# Editing a nanobody against the BAZ1B bromodomain

The target was the bromodomain of tyrosine-protein kinase BAZ1B from Xenopus laevis.

Target sequence: RRQNQEFQKCEEILAKLIKYRFSWPFREPFNADEIEDYTKVVTTPMDFQTMQSKCSCGSYQTVQEFLNDLKLVFGNTELYYEAGSSQLSCLEKTEQCARDLLGKH

Starting nanobody, numbered sequentially along the chain: QWQLVESGGGLVQAGGSLRLSCTASGFTFSGYIMGWYRQTAGNEREWVAFISTGGVALYADSVKGRFTISRDNAKNTVYLQMNSLKPEDTAVYYCAALPRGAYLRSGTGDAYWGQGTPVTVSS

The two are predicted to dock like this:
């Protein structure tokens, strides 16, 4: 399928993001059931491991759905964390890494 | 000199709709979290909605399902579409531009604020 080649690129980008040194806060799902305040702010949790599973299961019907989940990872972090957190510092670096990877594709 | 200019407030009957706009100048709009807050007489300002730099939205429980925040970075404008308005929504609505790391829900810290636009919902 033509879309399989586009999703292969998404999988490659995601694999590189997971390996990127500063992506550690975004790699795994939060345990939202144990963090009450997190669920009041973050309505739709997302992480790179969940995105990997969605790629493998064919859950993305379009590349835009993949990009929307990537925006969720970054947007949830931006809306939840406040000044001084290492997660915001990692966010800036990981966003740049993602922009660079997307610009190659 | 930075500026935030709200518009679209006014008087509306319960069940009605209003669309608020807030146009920014003098700073890089696309780099800021944008938010709407509201305040009634004798009460503290409360947050209503936020939108991340990438377009992820968050809503207070009291407006979820009725209000929609959106942004147009090309026009330096953030919007609040308010549907199914109730008398309890009567307030002065403030636009805010908040840097990353701001205390969004309390509204404290460094932020740019608009002058406010009054909204009155009559029964």
């Amino acid at each position: 399928r033509r879309q399989n080649q586009e999703f292969q690129k998404c999988e490659e980008i995601l694999a590189k993001l997971i390996k990127y040194r500063f992506s550690w806060p975004f790699r795994e799902p939060f345990n939202a059931d144990e963090i009450e305040d997190y669920t009041k702010v973050v309505t739709t949790p997302m992480d790179f491991q969940t995105m990997q599973s969605k790629c493998s299961c064919g859950s993305y019907q379009t590349v835009q759905e993949f990009l929307n989940d990537l925006k969720l990872v970054f947007g949830n972090t931006e809306l939840y964390y406040e000044a001084g957190s290492s997660q915001l510092s990692c966010l800036e670096k990981t966003e740049q890494c993602a922009r660079d990877l997307l610009g190659k594709h | 000199q930075w500026q935030l200019v709200e518009s679209g407030g006014g008087l509306v009957q319960a069940g009605g709709s209003l669309r608020l706009s807030c146009t920014a100048s003098g700073f890089t709009f696309s780099g800021y979290i944008m938010g709407w807050y509201r305040q009634t007489a004798g009460n503290e300002r409360e947050w209503v909605a936020f939108i991340s730099t990438g377009g992820v939205a968050l809503y207070a429980d009291s407006v979820k399902g009725r209000f929609t925040i959106s942004r147009d970075n090309a026009k330096n404008t953030v919007y609040l579409q308010m549907n199914s308005l109730k008398p309890e929504d009567t307030a002065v609505y403030y636009c805010a531009a908040l840097p990353r790391g701001a205390y969004l829900r309390s509204g404290t810290g460094d932020a740019y604020w608009g002058q406010g636009t009054p909204v009155t919902v009559s029964s």

All structures and outcomes here came from computed predictions of the interface, not from measurements.

## The CDR3 loop

The first variant put histidine in place of the binder's Arg105, which had rested against target Val41. This was predicted to be severely damaging. His105 found no lasting contact, and binder Leu104 shifted from target Leu79 to Val41, suggesting that histidine lacked the necessary reach.

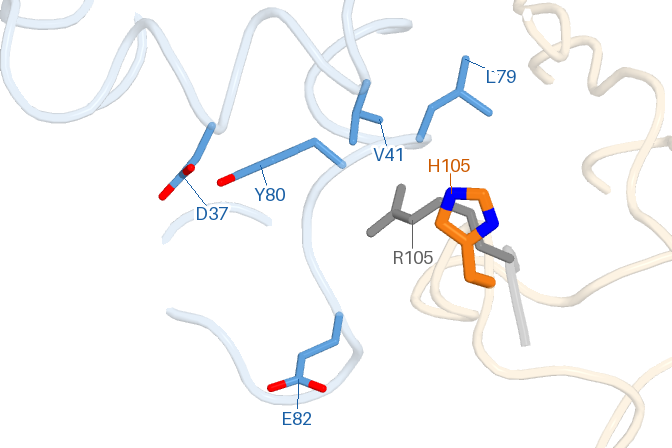
Histidine (orange) in place of binder Arg105 (gray), with target residues including Asp37, Val41 and Leu79 in blue. These views use one predicted model apiece and draw its polar contacts as dashes; only those that persist from model to model count as bonds in the text.

Next came serine in place of Ala102 and valine in place of Tyr103. The alanine had grazed target Glu82, while the tyrosine lay against it. The pair was predicted to be tolerated, without gain, and was not kept. Both new residues met Glu82 as before, so the aromatic ring seemed dispensable.

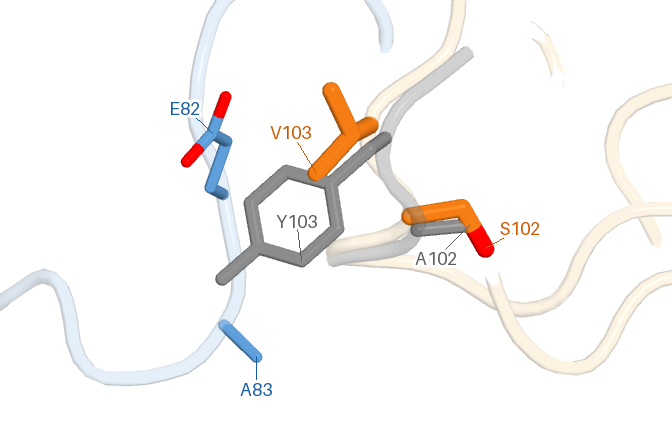
Serine in place of Ala102 and valine in place of Tyr103, beside target Glu82 and Ala83.

Leucine in place of Tyr103 changed the same contact with target Glu82. It too was predicted to be neutral, leaving the parent sequence unchanged. Leucine still lay against the glutamate but presumably offered its charge nothing useful.

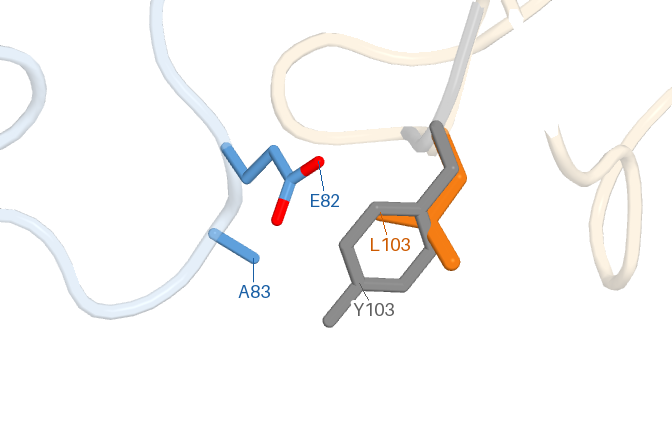
Leucine in place of Tyr103, near target Glu82 and Ala83.

## CDR2 and CDR3 around target Glu78 and Val41

Tyrosine in place of Thr53 altered a CDR2 residue that hydrogen-bonded to target Glu78 through both backbone and side chain. The predicted damage was large. The variant could not be placed reliably on the target, perhaps because a bulky ring could not reproduce threonine's close polar fit.

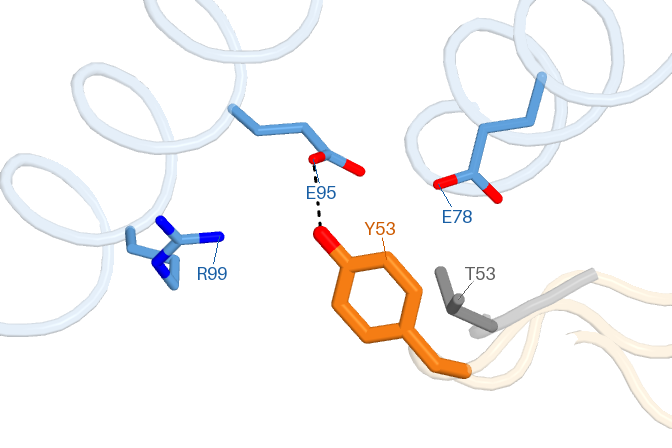
Tyrosine in place of Thr53, with target Glu78, Glu95 and Arg99.

Valine in place of Arg105 revisited the contact with target Val41 and was predicted to be damaging. Valine held no stable contact, and binder Arg100 lost touch with target Leu91. Like histidine, valine was probably too short.

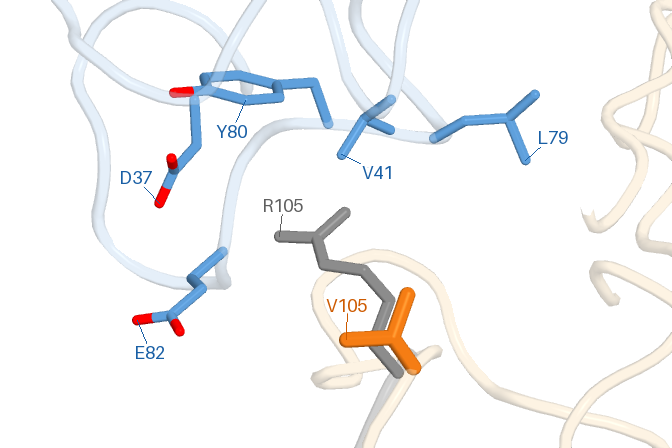
Valine in place of Arg105, with target Asp37, Val41 and Tyr80.

With glutamine in place of Thr53, the hydrogen-bonding partner of target Glu78 changed again. Severe damage was predicted, and no dependable binding arrangement emerged. Polarity alone was apparently insufficient: both replacements tried here were longer than threonine.

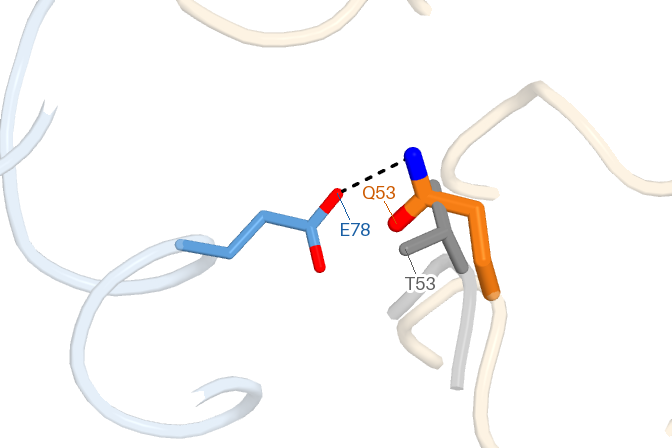
Glutamine in place of Thr53, beside target Glu78.

Another variant combined glutamate in place of Gly54 with histidine in place of Arg100. The glycine had brushed target Lys71 and Glu78; the arginine had formed salt bridges with target Glu78 and Glu95 and touched Leu91. The combination was predicted to be highly damaging, and its position on the target was uncertain. Removing positive charge while adding negative charge near an acidic patch was a plausible cause, though neither edit was isolated.

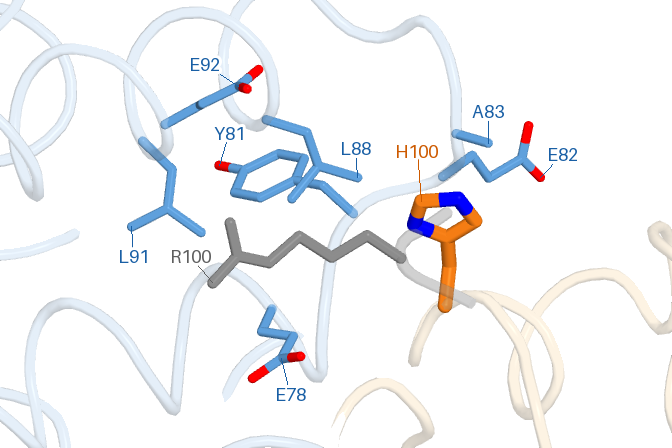
Histidine in place of Arg100, with target Glu78, Leu88 and Leu91.

Tryptophan in place of Val56 came with glutamine in place of Tyr103. The valine had nestled against target Leu72, Gly75 and Leu79, and the tyrosine against Glu82. This variant was also predicted to be severely damaging, with no trustworthy model of its contacts. Since position 103 had accepted other residues, crowding by tryptophan was the likelier, but unproven, explanation.

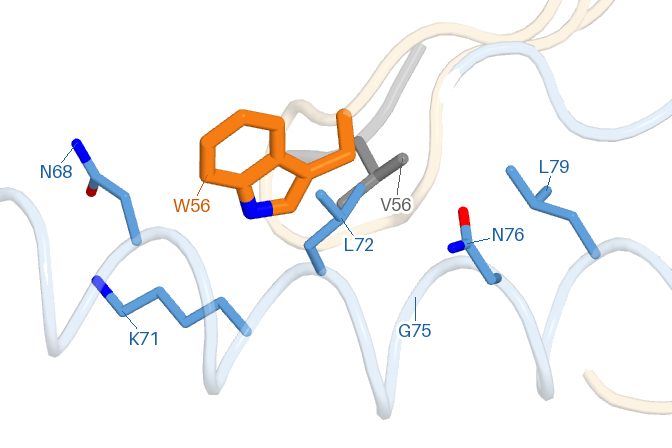
Tryptophan in place of Val56, among target Leu72, Gly75 and Leu79.

Threonine in place of Ser52 and tyrosine in place of Arg105 changed residues touching target Leu79 and Val41, respectively. Together they were predicted to do heavy damage. The complex could not be modelled with confidence, and either an added methyl group or the loss of arginine could have been responsible.

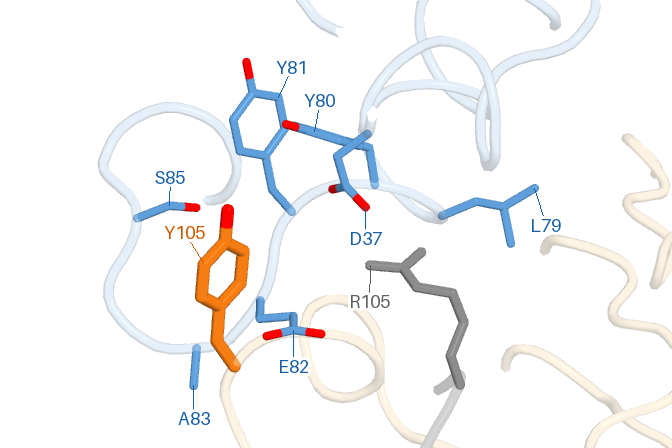
Tyrosine in place of Arg105, overlaid on the parent's pose, near target Asp37, Leu79 and Tyr80.

## Contacts from target Leu79 to Ala83

Arginine in place of Tyr103 put a positive charge where the ring had met target Glu82. The edit was predicted to be advantageous, and this variant became the parent sequence. Arg103 kept the contact and added a salt bridge to Glu82. Complementary charge probably explained why it helped where valine and leucine had made no difference.

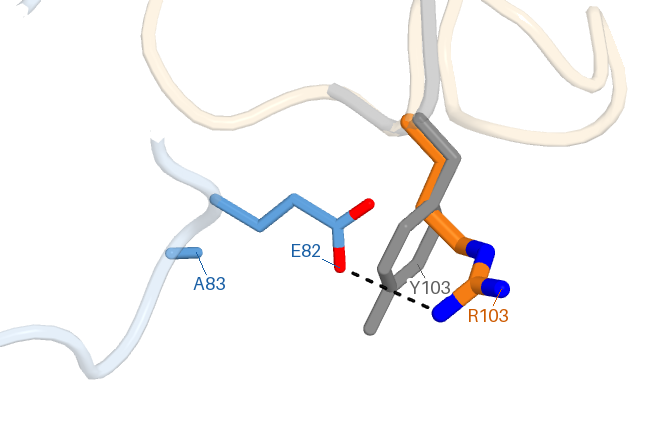
Arginine in place of Tyr103, beside target Glu82 and Ala83.

The new parent received threonine in place of Ser52 and phenylalanine in place of Leu104; both old residues had touched target Leu79. The result was predicted to be strongly damaging. Both replacements still met Leu79, and threonine also reached target Gly75 and Glu78, but binder Arg100 lost target Leu88 and Leu91. Extra bulk at either site may have disturbed the neighbouring fit.

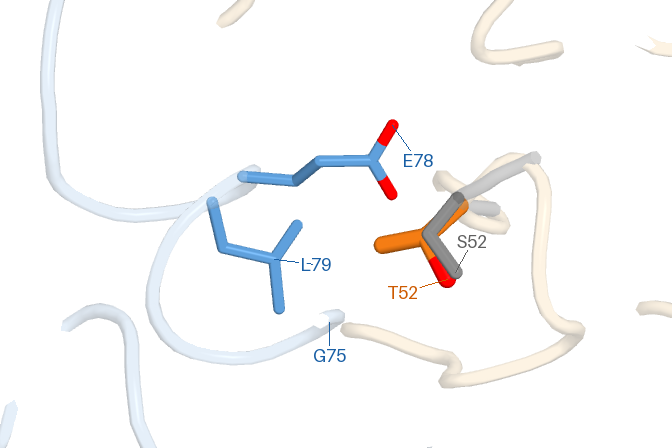
Threonine in place of Ser52, with target Gly75, Glu78 and Leu79.

Arginine in place of Phe50 was paired with leucine in place of Gly54. The phenylalanine had only skimmed target Leu79, and the glycine Lys71 and Glu78. These edits were predicted to be tolerated but were not carried forward. Arg50 hydrogen-bonded to the backbone of target Leu79, and Leu54 leaned on target Lys71. Other contacts formed too, while binder Leu104 left Leu79, so gains and losses may have cancelled.

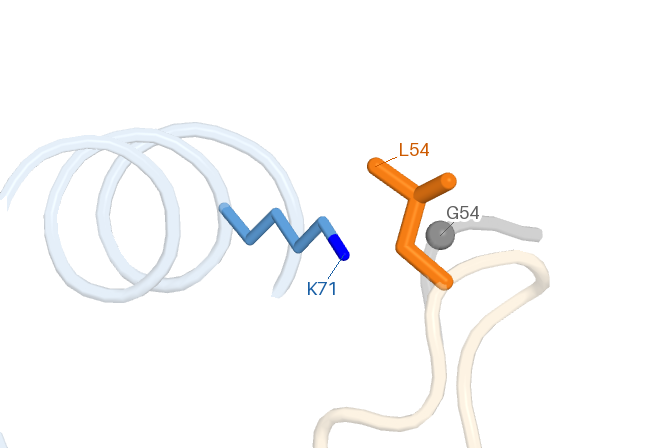
Leucine in place of Gly54, beside target Lys71.

Phenylalanine in place of Gly101 added a side chain where the binder's backbone hydrogen-bonded to that of target Ala83. The prediction was of severe damage. The bond survived and the ring lay against target Leu88 and Glu92, but binder Arg100 lost Leu88 and Leu91. The ring seemed to gain its contacts at its neighbour's expense.

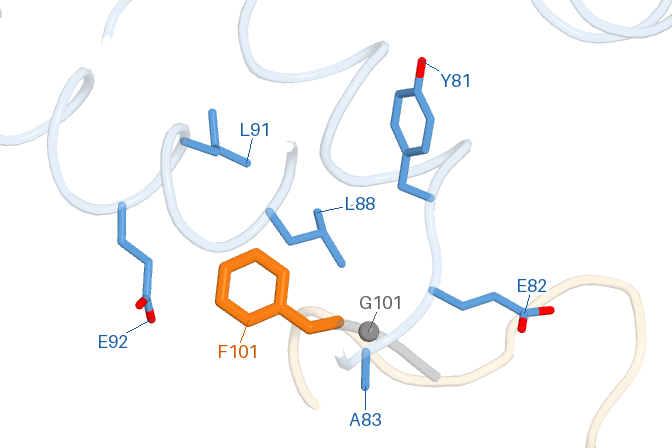
Phenylalanine in place of Gly101, with target Ala83, Leu88 and Glu92.

Histidine in place of both Arg100 and Gly101 changed the residues that bridged to target Glu78 and Glu95 and bonded to Ala83. This was predicted to be very damaging, and no reliable placement was found. Lost charge, crowding at the glycine position, or both could have accounted for it.

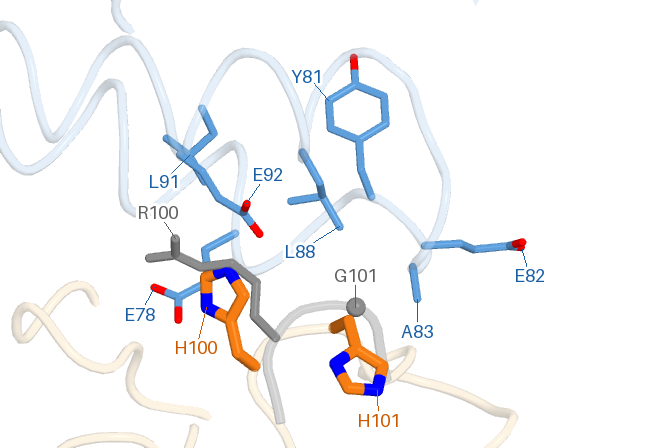
Histidines in place of Arg100 and Gly101, near target Glu78, Ala83 and Leu91.

## The surface around target Lys71 and Glu95

Tryptophan in place of Gly54 arrived with asparagine in place of Arg103. The glycine had scarcely reached target Lys71 and Glu78, whereas the arginine had its salt bridge to Glu82. Predicted to be advantageous, both edits entered the parent sequence. Trp54 spread over target Lys71, Phe74 and Glu95, hydrogen-bonding to Glu95 and, through its backbone, to Glu78. Binder Ser52 also gained a hydrogen bond to Glu78, and Asn103 made one to Glu82. The indole plausibly filled unused surface, although the separate contributions of the edits remained unknown.

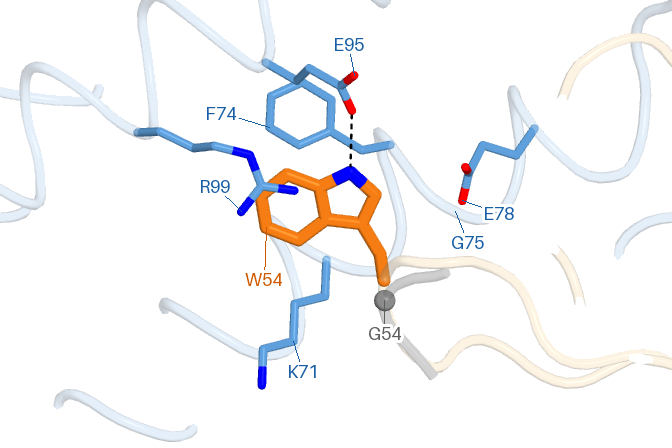
Tryptophan in place of Gly54, with target Lys71, Phe74, Glu78 and Glu95.

Lysine in place of Arg100 conserved the charge of a residue that paired with target Glu78 and Glu95 and lay along Leu88 and Leu91. It was predicted to be damaging. The salt bridges remained, but the leucine contacts disappeared, as did binder Ser52's hydrogen bond to Glu78. Arginine's length and flat guanidinium group apparently mattered alongside its charge.

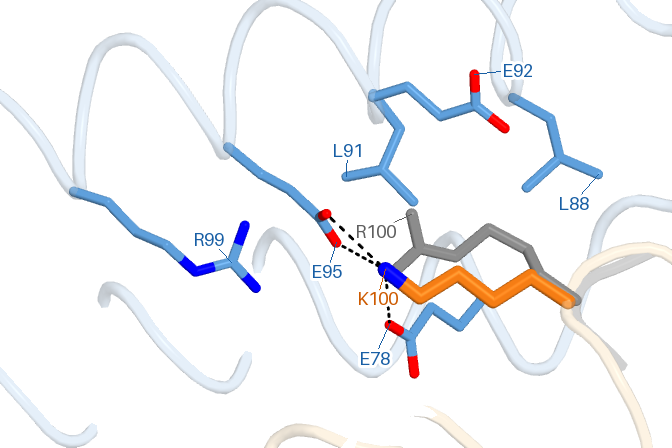
Lysine in place of Arg100, with target Glu78, Leu88, Leu91 and Glu95.

Histidine in place of Trp54 shrank the ring covering target Lys71, Phe74 and Glu95. Damage was predicted for this edit. Histidine retained those contacts and the hydrogen bond to Glu95, but neither it nor binder Ser52 still bonded to target Glu78. The larger ring may have seated CDR2 better.

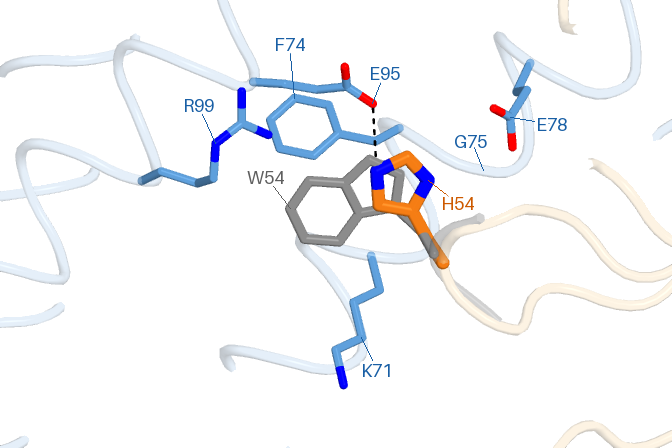
Histidine in place of Trp54, with target Lys71, Phe74, Glu78 and Glu95.

## The whole interface

The best design carried tryptophan in place of Gly54 and asparagine in place of Tyr103. It was predicted to be greatly advantageous over the start, with a confidently modelled interface.

Final sequence: QWQLVESGGGLVQAGGSLRLSCTASGFTFSGYIMGWYRQTAGNEREWVAFISTWGVALYADSVKGRFTISRDNAKNTVYLQMNSLKPEDTAVYYCAALPRGANLRSGTGDAYWGQGTPVTVSS

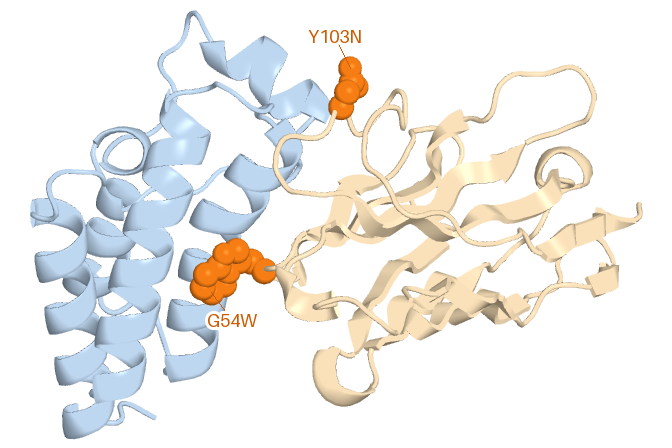
The final complex, with the target pale blue, the binder pale orange and its changed side chains, Trp54 and Asn103, as orange spheres.

The predictions favored a binder centred on target Glu78, with small hydroxyl side chains at binder positions 52 and 53 and arginine at 100, which also reached target Glu95 and the nearby leucines. They preferred tryptophan to histidine at 54, and retained a compact hydrophobic valine at 56 and glycine at 101. Position 103 was permissive, but the improved designs offered target Glu82 a salt bridge or hydrogen bond there.

They disfavored longer side chains at 53, bulk at 101, and replacement of Arg100 or Arg105, although the final model's contacts did not explain the preference at 105. Enlarging positions 52, 56 or 104 also looked risky, on the weaker evidence of paired edits.